The target is a bacterial DUF3303 domain-containing protein.

Target sequence: MRFITTFKKTKECSFGSWLKLVDDLKPHMQKNGLKLIVATETEDGTRIYDIAEAETMEGITAFMSDPEVIRMRQEAGVDTDSQEVVSAVSEYHIFQN

Starting nanobody (VHH), numbered sequentially along its chain: EVQLVESGGGLVQPGGSLTLSCAASGFTINLIINAWYRQAPGKKRELVAYITPGGSTDYMKSVKGRFTISRDNAKNSVYLQMNSLRAEDTAVYYCAALDFGKGDLYWGQGTLVTVSS

All structures and binding outcomes described here are computed, and none is measured in an assay.

## Design 1: L98F and F100K

Together, L98F and F100K seem to hurt predicted binding badly. In the starting binder's CDR3, Leu98 rests against target Met57 and Ile60, while Phe100 spreads over target Phe3, Thr5, Ile60, Gln83 and Val85. The variant cannot be placed reliably on the target. Crowding at 98 or a charge on this largely hydrophobic patch could be responsible. The starting sequence remains the running best.

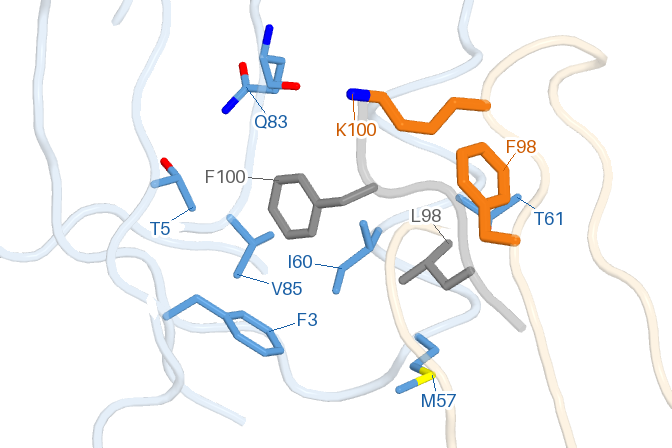
L98F and F100K laid onto the earlier pose near target Phe3, Met57, Ile60 and Val85, with old side chains gray, new ones orange and target residues blue. Dashes in these pictures mark polar contacts in a single prediction; a bond that most other predictions lack is treated as absent in the text.

## Design 2: G101A

With G101A, the modelled association with the target seems to improve. Gly101 in CDR3 only grazes target Met64 and Gln83, whereas alanine settles against Gln83. The methyl group probably adds contact surface and may also restrain a flexible loop. G101A is carried forward.

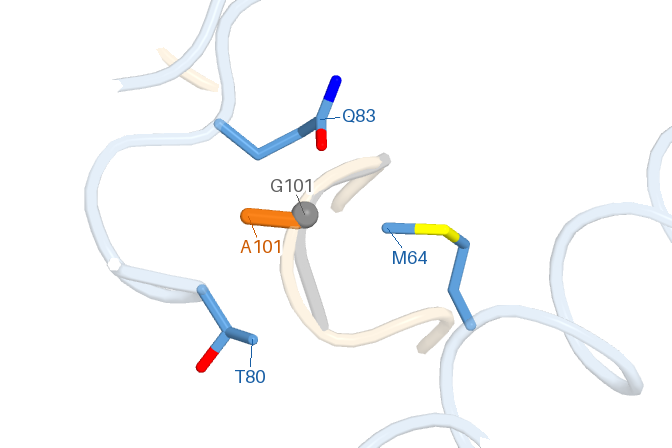
G101A beside target Met64, Thr80 and Gln83.

## Design 3: S56V

Adding S56V should make predicted binding weaker. Ser56 in CDR2 both touches target Ala88 and hydrogen-bonds to its backbone. Valine keeps the touch but has no hydroxyl for the bond. Binder Leu47 also loses target Met1, and binder Thr52 loses target Phe3 and Val85, suggesting that in this setting serine helps position its neighbours. The substitution is dropped.

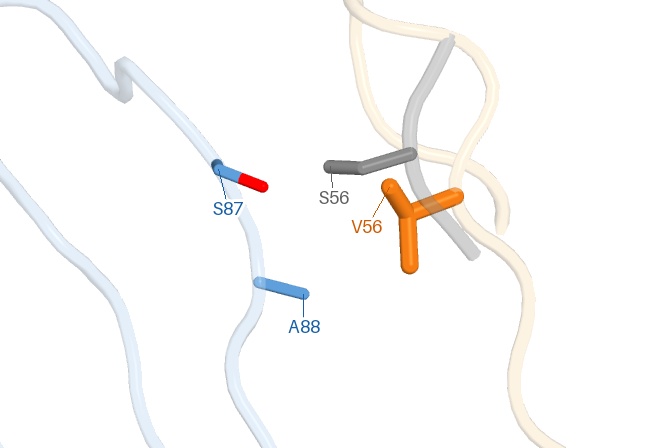
S56V beside target Ser87 and Ala88.

## Design 4: T52V, G54S, D99Y and F100V

Basically, T52V, G54S, D99Y and F100V push predicted binding upward. In CDR2, Val52 replaces threonine's hydroxyl with a methyl and meets target Phe3, Val85 and Ser87, where threonine met Phe3, Val85 and Ala88. Binder Ser54 adds a hydrogen bond to the backbone of target Val86, while binder Ser56 loses its bond to Ala88.

In CDR3, position 99 still has no stable partner, Val100 retains only Val85 from phenylalanine's broad footprint, and Lys102 gains a salt bridge to target Asp81. The new polar contacts may outweigh the losses, but no single substitution can be credited. All four are kept.

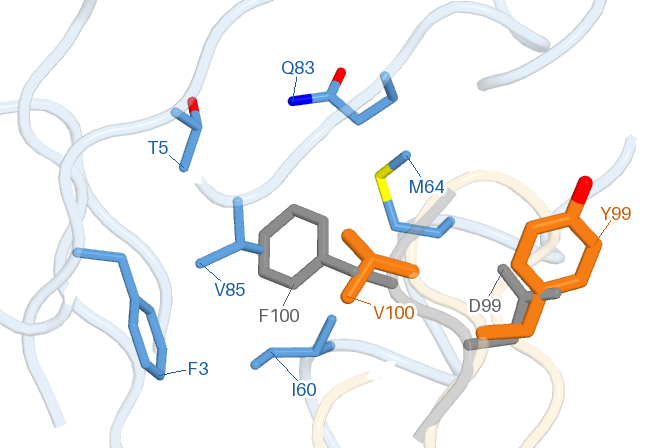
F100V and D99Y with target Phe3, Ile60, Gln83 and Val85.

## Design 5: G103H and L105T

In the model, G103H and L105T seem to hurt binding severely. Beforehand, CDR3 Gly103 brushes target Thr61, Met64 and Ser65, and binder Leu105 leans on target Glu58 and Thr61. No dependable pose emerges for the variant. Histidine may be too large so near the target helix, or threonine may surrender useful hydrophobic contact. Neither is kept.

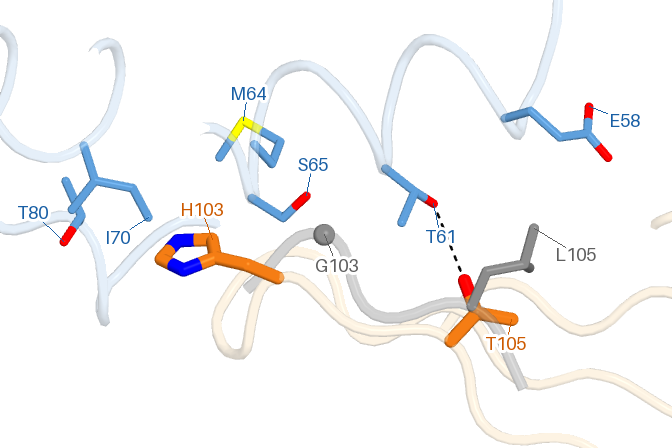
G103H and L105T near target Glu58, Thr61, Met64 and Ser65.

## Design 6: S56V

With S56V, now made on design 4, the predicted association seems to improve. Here binder Ser56 touches target Ser87 and Ala88 and hydrogen-bonds to Ser87; valine keeps only the Ala88 contact. Binder Val52 gains Ala88, binder Leu47 moves from target Met1 to Met57, and binder Ile33 loses target Val85.

Why does this differ from design 3? Serine's bond to the Ala88 backbone is already gone, so replacing it plausibly costs less. S56V joins the running best.

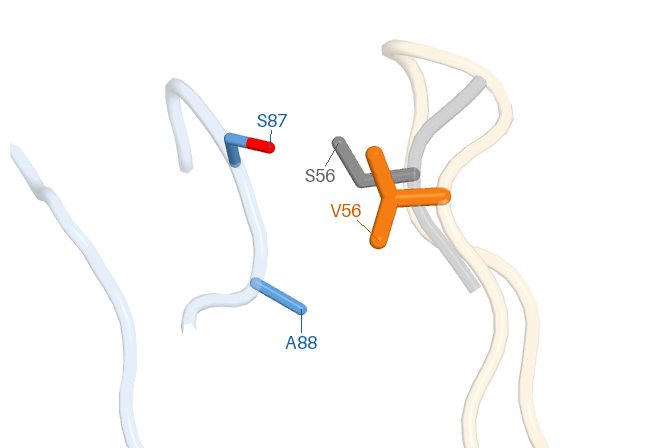
S56V next to target Ser87 and Ala88.

## Design 7: N34L

Adding N34L should make binding tighter, according to the model. Neither residue at this CDR1 position holds a contact with the target. Elsewhere, binder Val100 reaches target Ile60, while binder Ile33 and Leu47 let go of target Met57. The benefit is presumably indirect, perhaps through packing within the nanobody. N34L is retained.

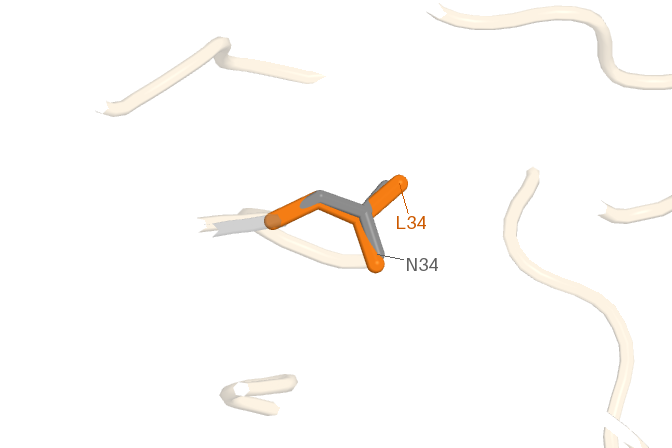
N34L, with no target residue close enough to draw.

## Design 8: T28S and T57A

Taken together, T28S and T57A push computed binding upward. Position 28 in CDR1 and position 57 in CDR2 each give up a branched threonine for something smaller. Neither engages the target steadily before or after, so the contacts do not explain the gain. Both are carried forward.

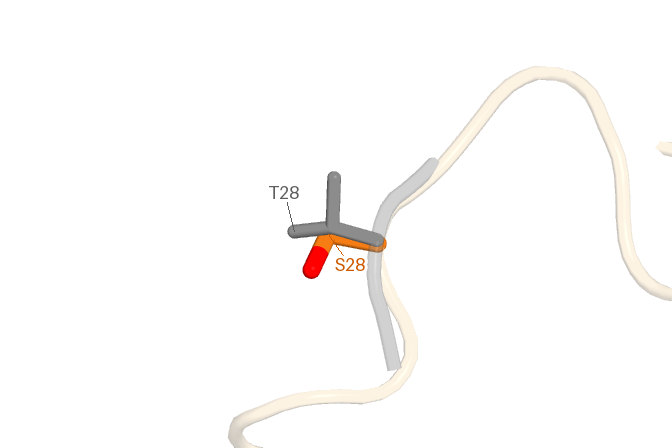
T28S, with no target residue within drawing range.

## Design 9: I32F and D58S

The pair I32F and D58S seems to help predicted binding. It adds an aromatic ring to CDR1 and removes a negative charge from CDR2, at positions that lack lasting target contacts in either form. Binder Ile33 regains target Met57 as binder Tyr50 loses it, and the backbone of binder Gly103 gains a hydrogen bond to target Thr61. A small resettling of the loops may be the cause. Both substitutions enter the running best.

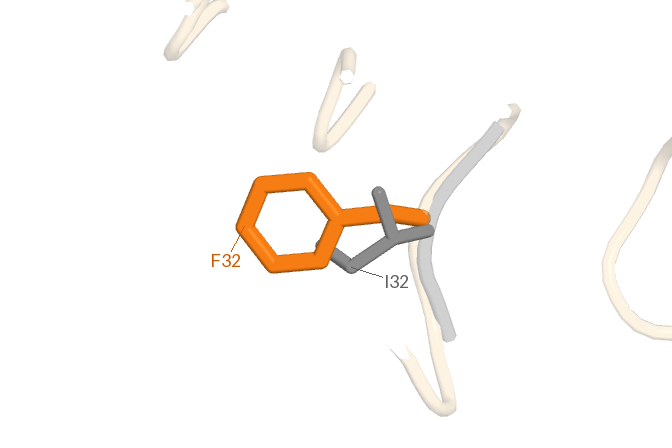
I32F, with no target residue near enough to show.

## Design 10: V52Y and S54L

With V52Y and S54L, the modelled association seems to deteriorate sharply. In CDR2, Val52 fits among target Phe3, Val85, Ser87 and Ala88, but tyrosine holds only Phe3 and Ala88. Binder Leu54 loses serine's faint contact with target Val86 and Ser87.

Binder Tyr50 also leaves Phe3 and binder Val56 leaves Ala88, although binder Trp107 picks up target Glu58. The added bulk probably displaces CDR2 from the target's strands. Both substitutions are discarded.

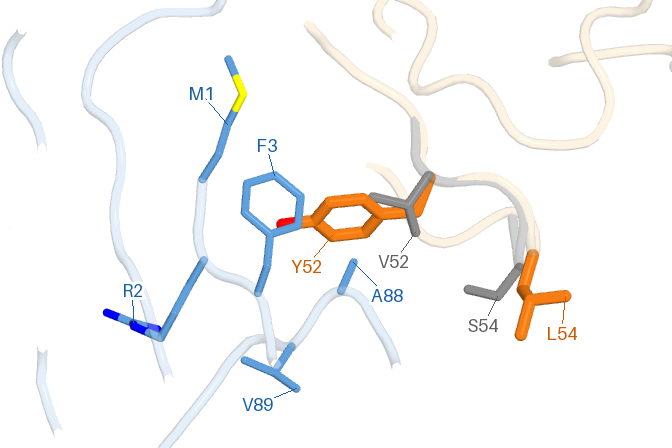
V52Y and S54L, with the old binder laid onto the new pose, near target Met1, Phe3 and Ala88.

## Design 11: S28T and N30R

Adding S28T and N30R should leave predicted binding about the same. Neither CDR1 position has a steady target partner before or after, which may be why even a long, charged arginine is tolerated. Design 9 remains the running best.

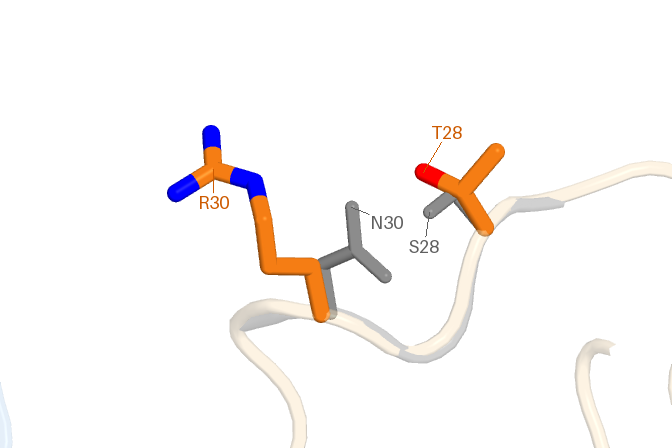
S28T and N30R, with no target residue close enough to draw.

## Design 12: L105V

Basically, L105V pushes predicted binding downward. Leu105 in CDR3 spans target Met57, Glu58 and Thr61, while the shorter valine reaches only Thr61. Binder Ile33 also loses Met57, and binder Gly103 loses its backbone bond to Thr61. Since both side chains are hydrophobic, reach appears to be what matters. Leucine stays.

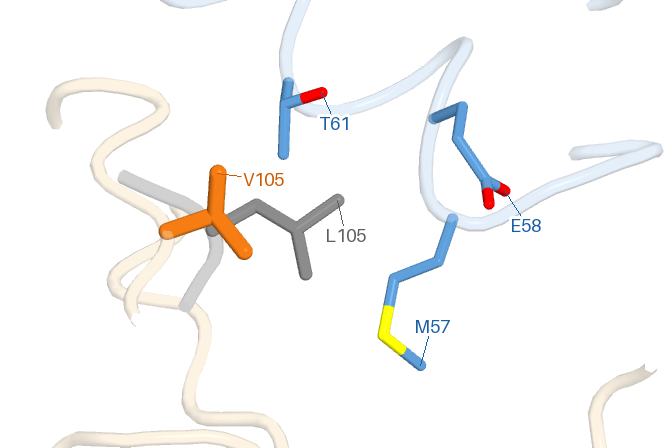
L105V against target Met57, Glu58 and Thr61.

## Design 13: A35L

In the prediction, A35L seems to hurt binding. Ala35 in CDR1 already touches target Met57. Leucine touches the same residue without finding another partner, and binder Leu105 loses target Glu58. The larger side chain likely crowds a space that alanine fills adequately. Alanine stays.

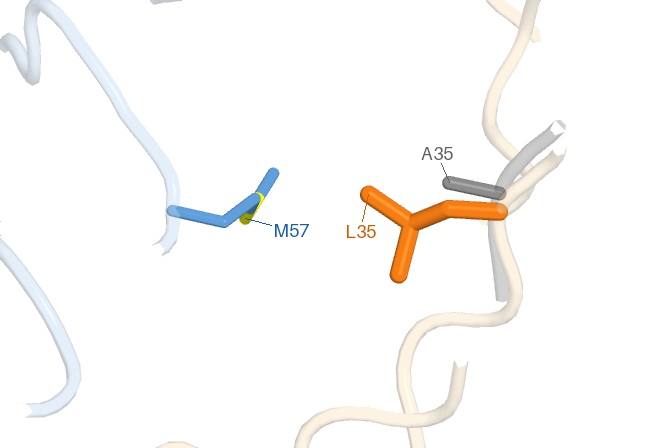
A35L against target Met57.

## Design 14: N30S and V100F

With N30S and V100F, the computed association seems to hold. Position 30 in CDR1 still makes no stable contact. In CDR3, Val100 meets target Ile60 and Val85, and phenylalanine extends this to Phe3, Thr5, Met64 and Gln83. Meanwhile, binder Ile33 loses target Met57, which may offset the gain. A wider footprint does not guarantee a better prediction, and the running best is unchanged.

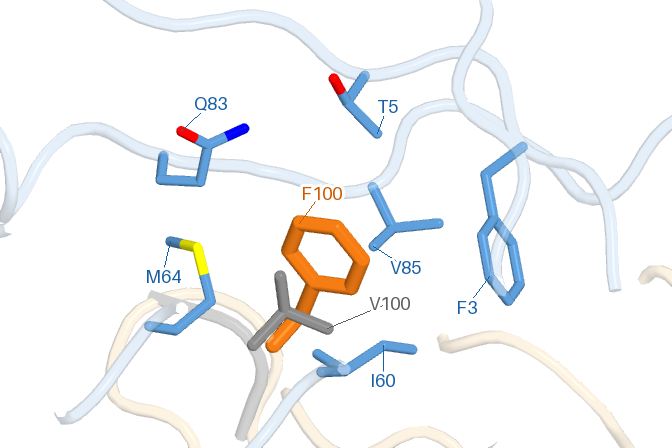
V100F among target Phe3, Thr5, Ile60, Met64, Gln83 and Val85.

## Design 15: N30R

Adding N30R alone should make little difference to predicted binding. Like asparagine, arginine at this CDR1 position finds no consistent partner on the target. This agrees with designs 11 and 14, and the substitution is not adopted.

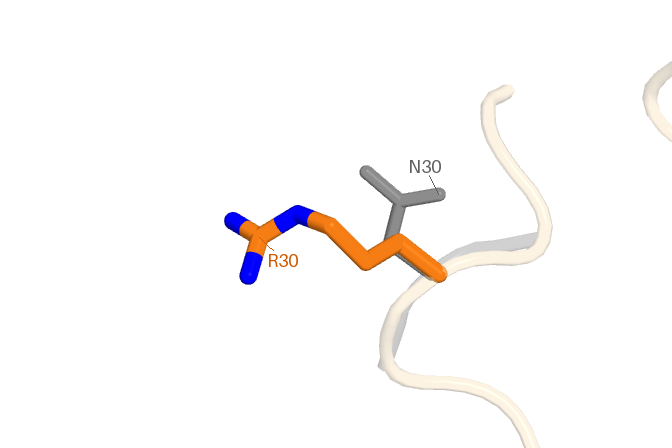
N30R, with no target residue within drawing range.

## Design 16: V100Y and G103E

In combination, V100Y and G103E push modelled binding far downward. In CDR3, Tyr100 keeps valine's contacts with target Ile60 and Val85 and adds Phe3, Thr5 and Gln83. Binder Glu103 loses glycine's backbone bond to target Thr61 and merely skims Thr61 and Ser65.

Because phenylalanine is tolerated at 100, glutamate is the likelier culprit, but burying tyrosine's hydroxyl could also be costly. Neither substitution is kept.

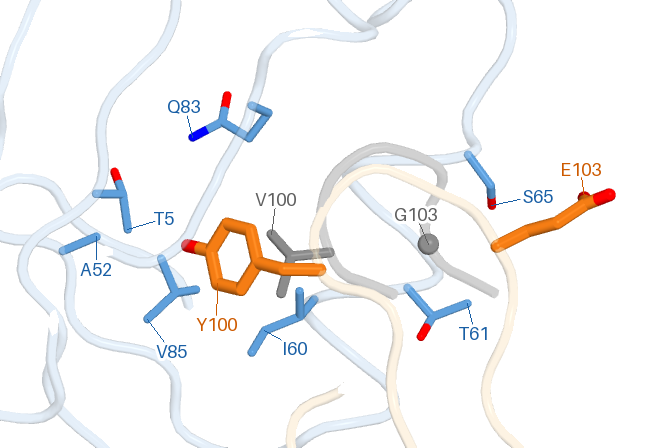
V100Y and G103E near target Ile60, Thr61, Ser65, Gln83 and Val85.

## Design 17: I33W, Y50M, V56I and L98F

The set I33W, Y50M, V56I and L98F seems to hurt predicted binding greatly. In the running best, CDR1 Ile33 contacts target Phe3, Met57 and Val85; CDR2 Tyr50 covers target Met1 and Phe3; CDR2 Val56 touches target Ala88; and CDR3 Leu98 meets target Met57 and Ile60.

The variant yields no trustworthy pose. Three substitutions add bulk, so overcrowding is plausible, though their effects cannot be separated. All four are dropped.

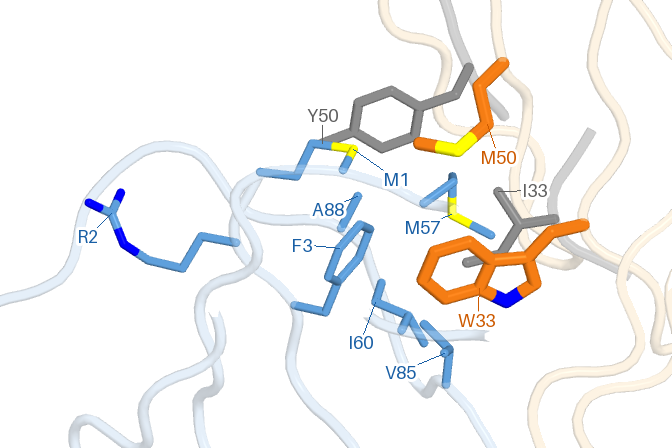
I33W and Y50M near target Met1, Phe3, Met57 and Val85.

## The final design

Design 9 is the overall best, with a confidently modelled interface and predicted binding far better than the start. It carries T28S, I32F, N34L, T52V, G54S, S56V, T57A, D58S, D99Y, F100V and G101A.

Final sequence: EVQLVESGGGLVQPGGSLTLSCAASGFSINLFILAWYRQAPGKKRELVAYIVPSGVASYMKSVKGRFTISRDNAKNSVYLQMNSLRAEDTAVYYCAALYVAKGDLYWGQGTLVTVSS

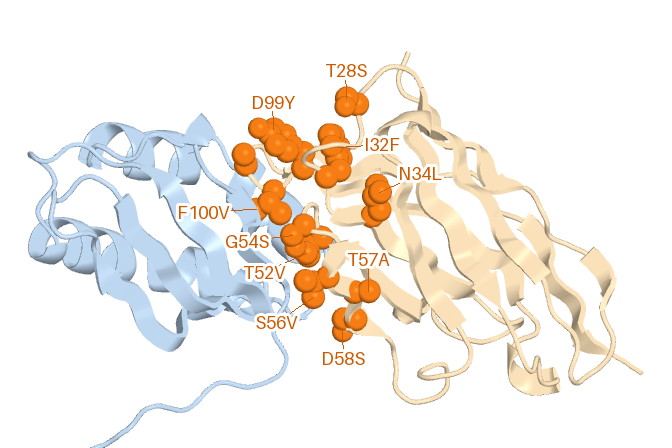
The whole final complex, with the target pale blue, the binder pale orange and side chains that differ from the start as orange spheres.

## What this target wants

The predictions favor a mostly hydrophobic binder surface with carefully sized side chains. Binder Ile33, Leu47, aromatic Tyr50 and compact Val52 cover the target's strand residues Met1, Phe3, Val85, Ser87 and Ala88. Valine at binder position 56 is favored only after the substitutions of design 4. Binder position 100 accepts valine or phenylalanine, and alanine is preferred to glycine at 101, beside target Gln83.

On the helical side, binder Ile33, Ala35, Tyr37, Leu98 and Leu105 surround target Met57. The models favor a small residue at 35 and leucine's reach at 105. Binder Gly103 bonds through its backbone to target Thr61, and framework Arg45 forms a salt bridge with target Glu58. Substitutions away from the contacts, such as N34L, can also help, whereas position 30 appears indifferent.

The predictions argue against enlarging binder Ala35 or shortening Leu105. They most strongly disfavor combinations that put larger residues at 33, 52, 54, 98 or 103, or a charge at 100 or 103, although none of those substitutions is tested alone.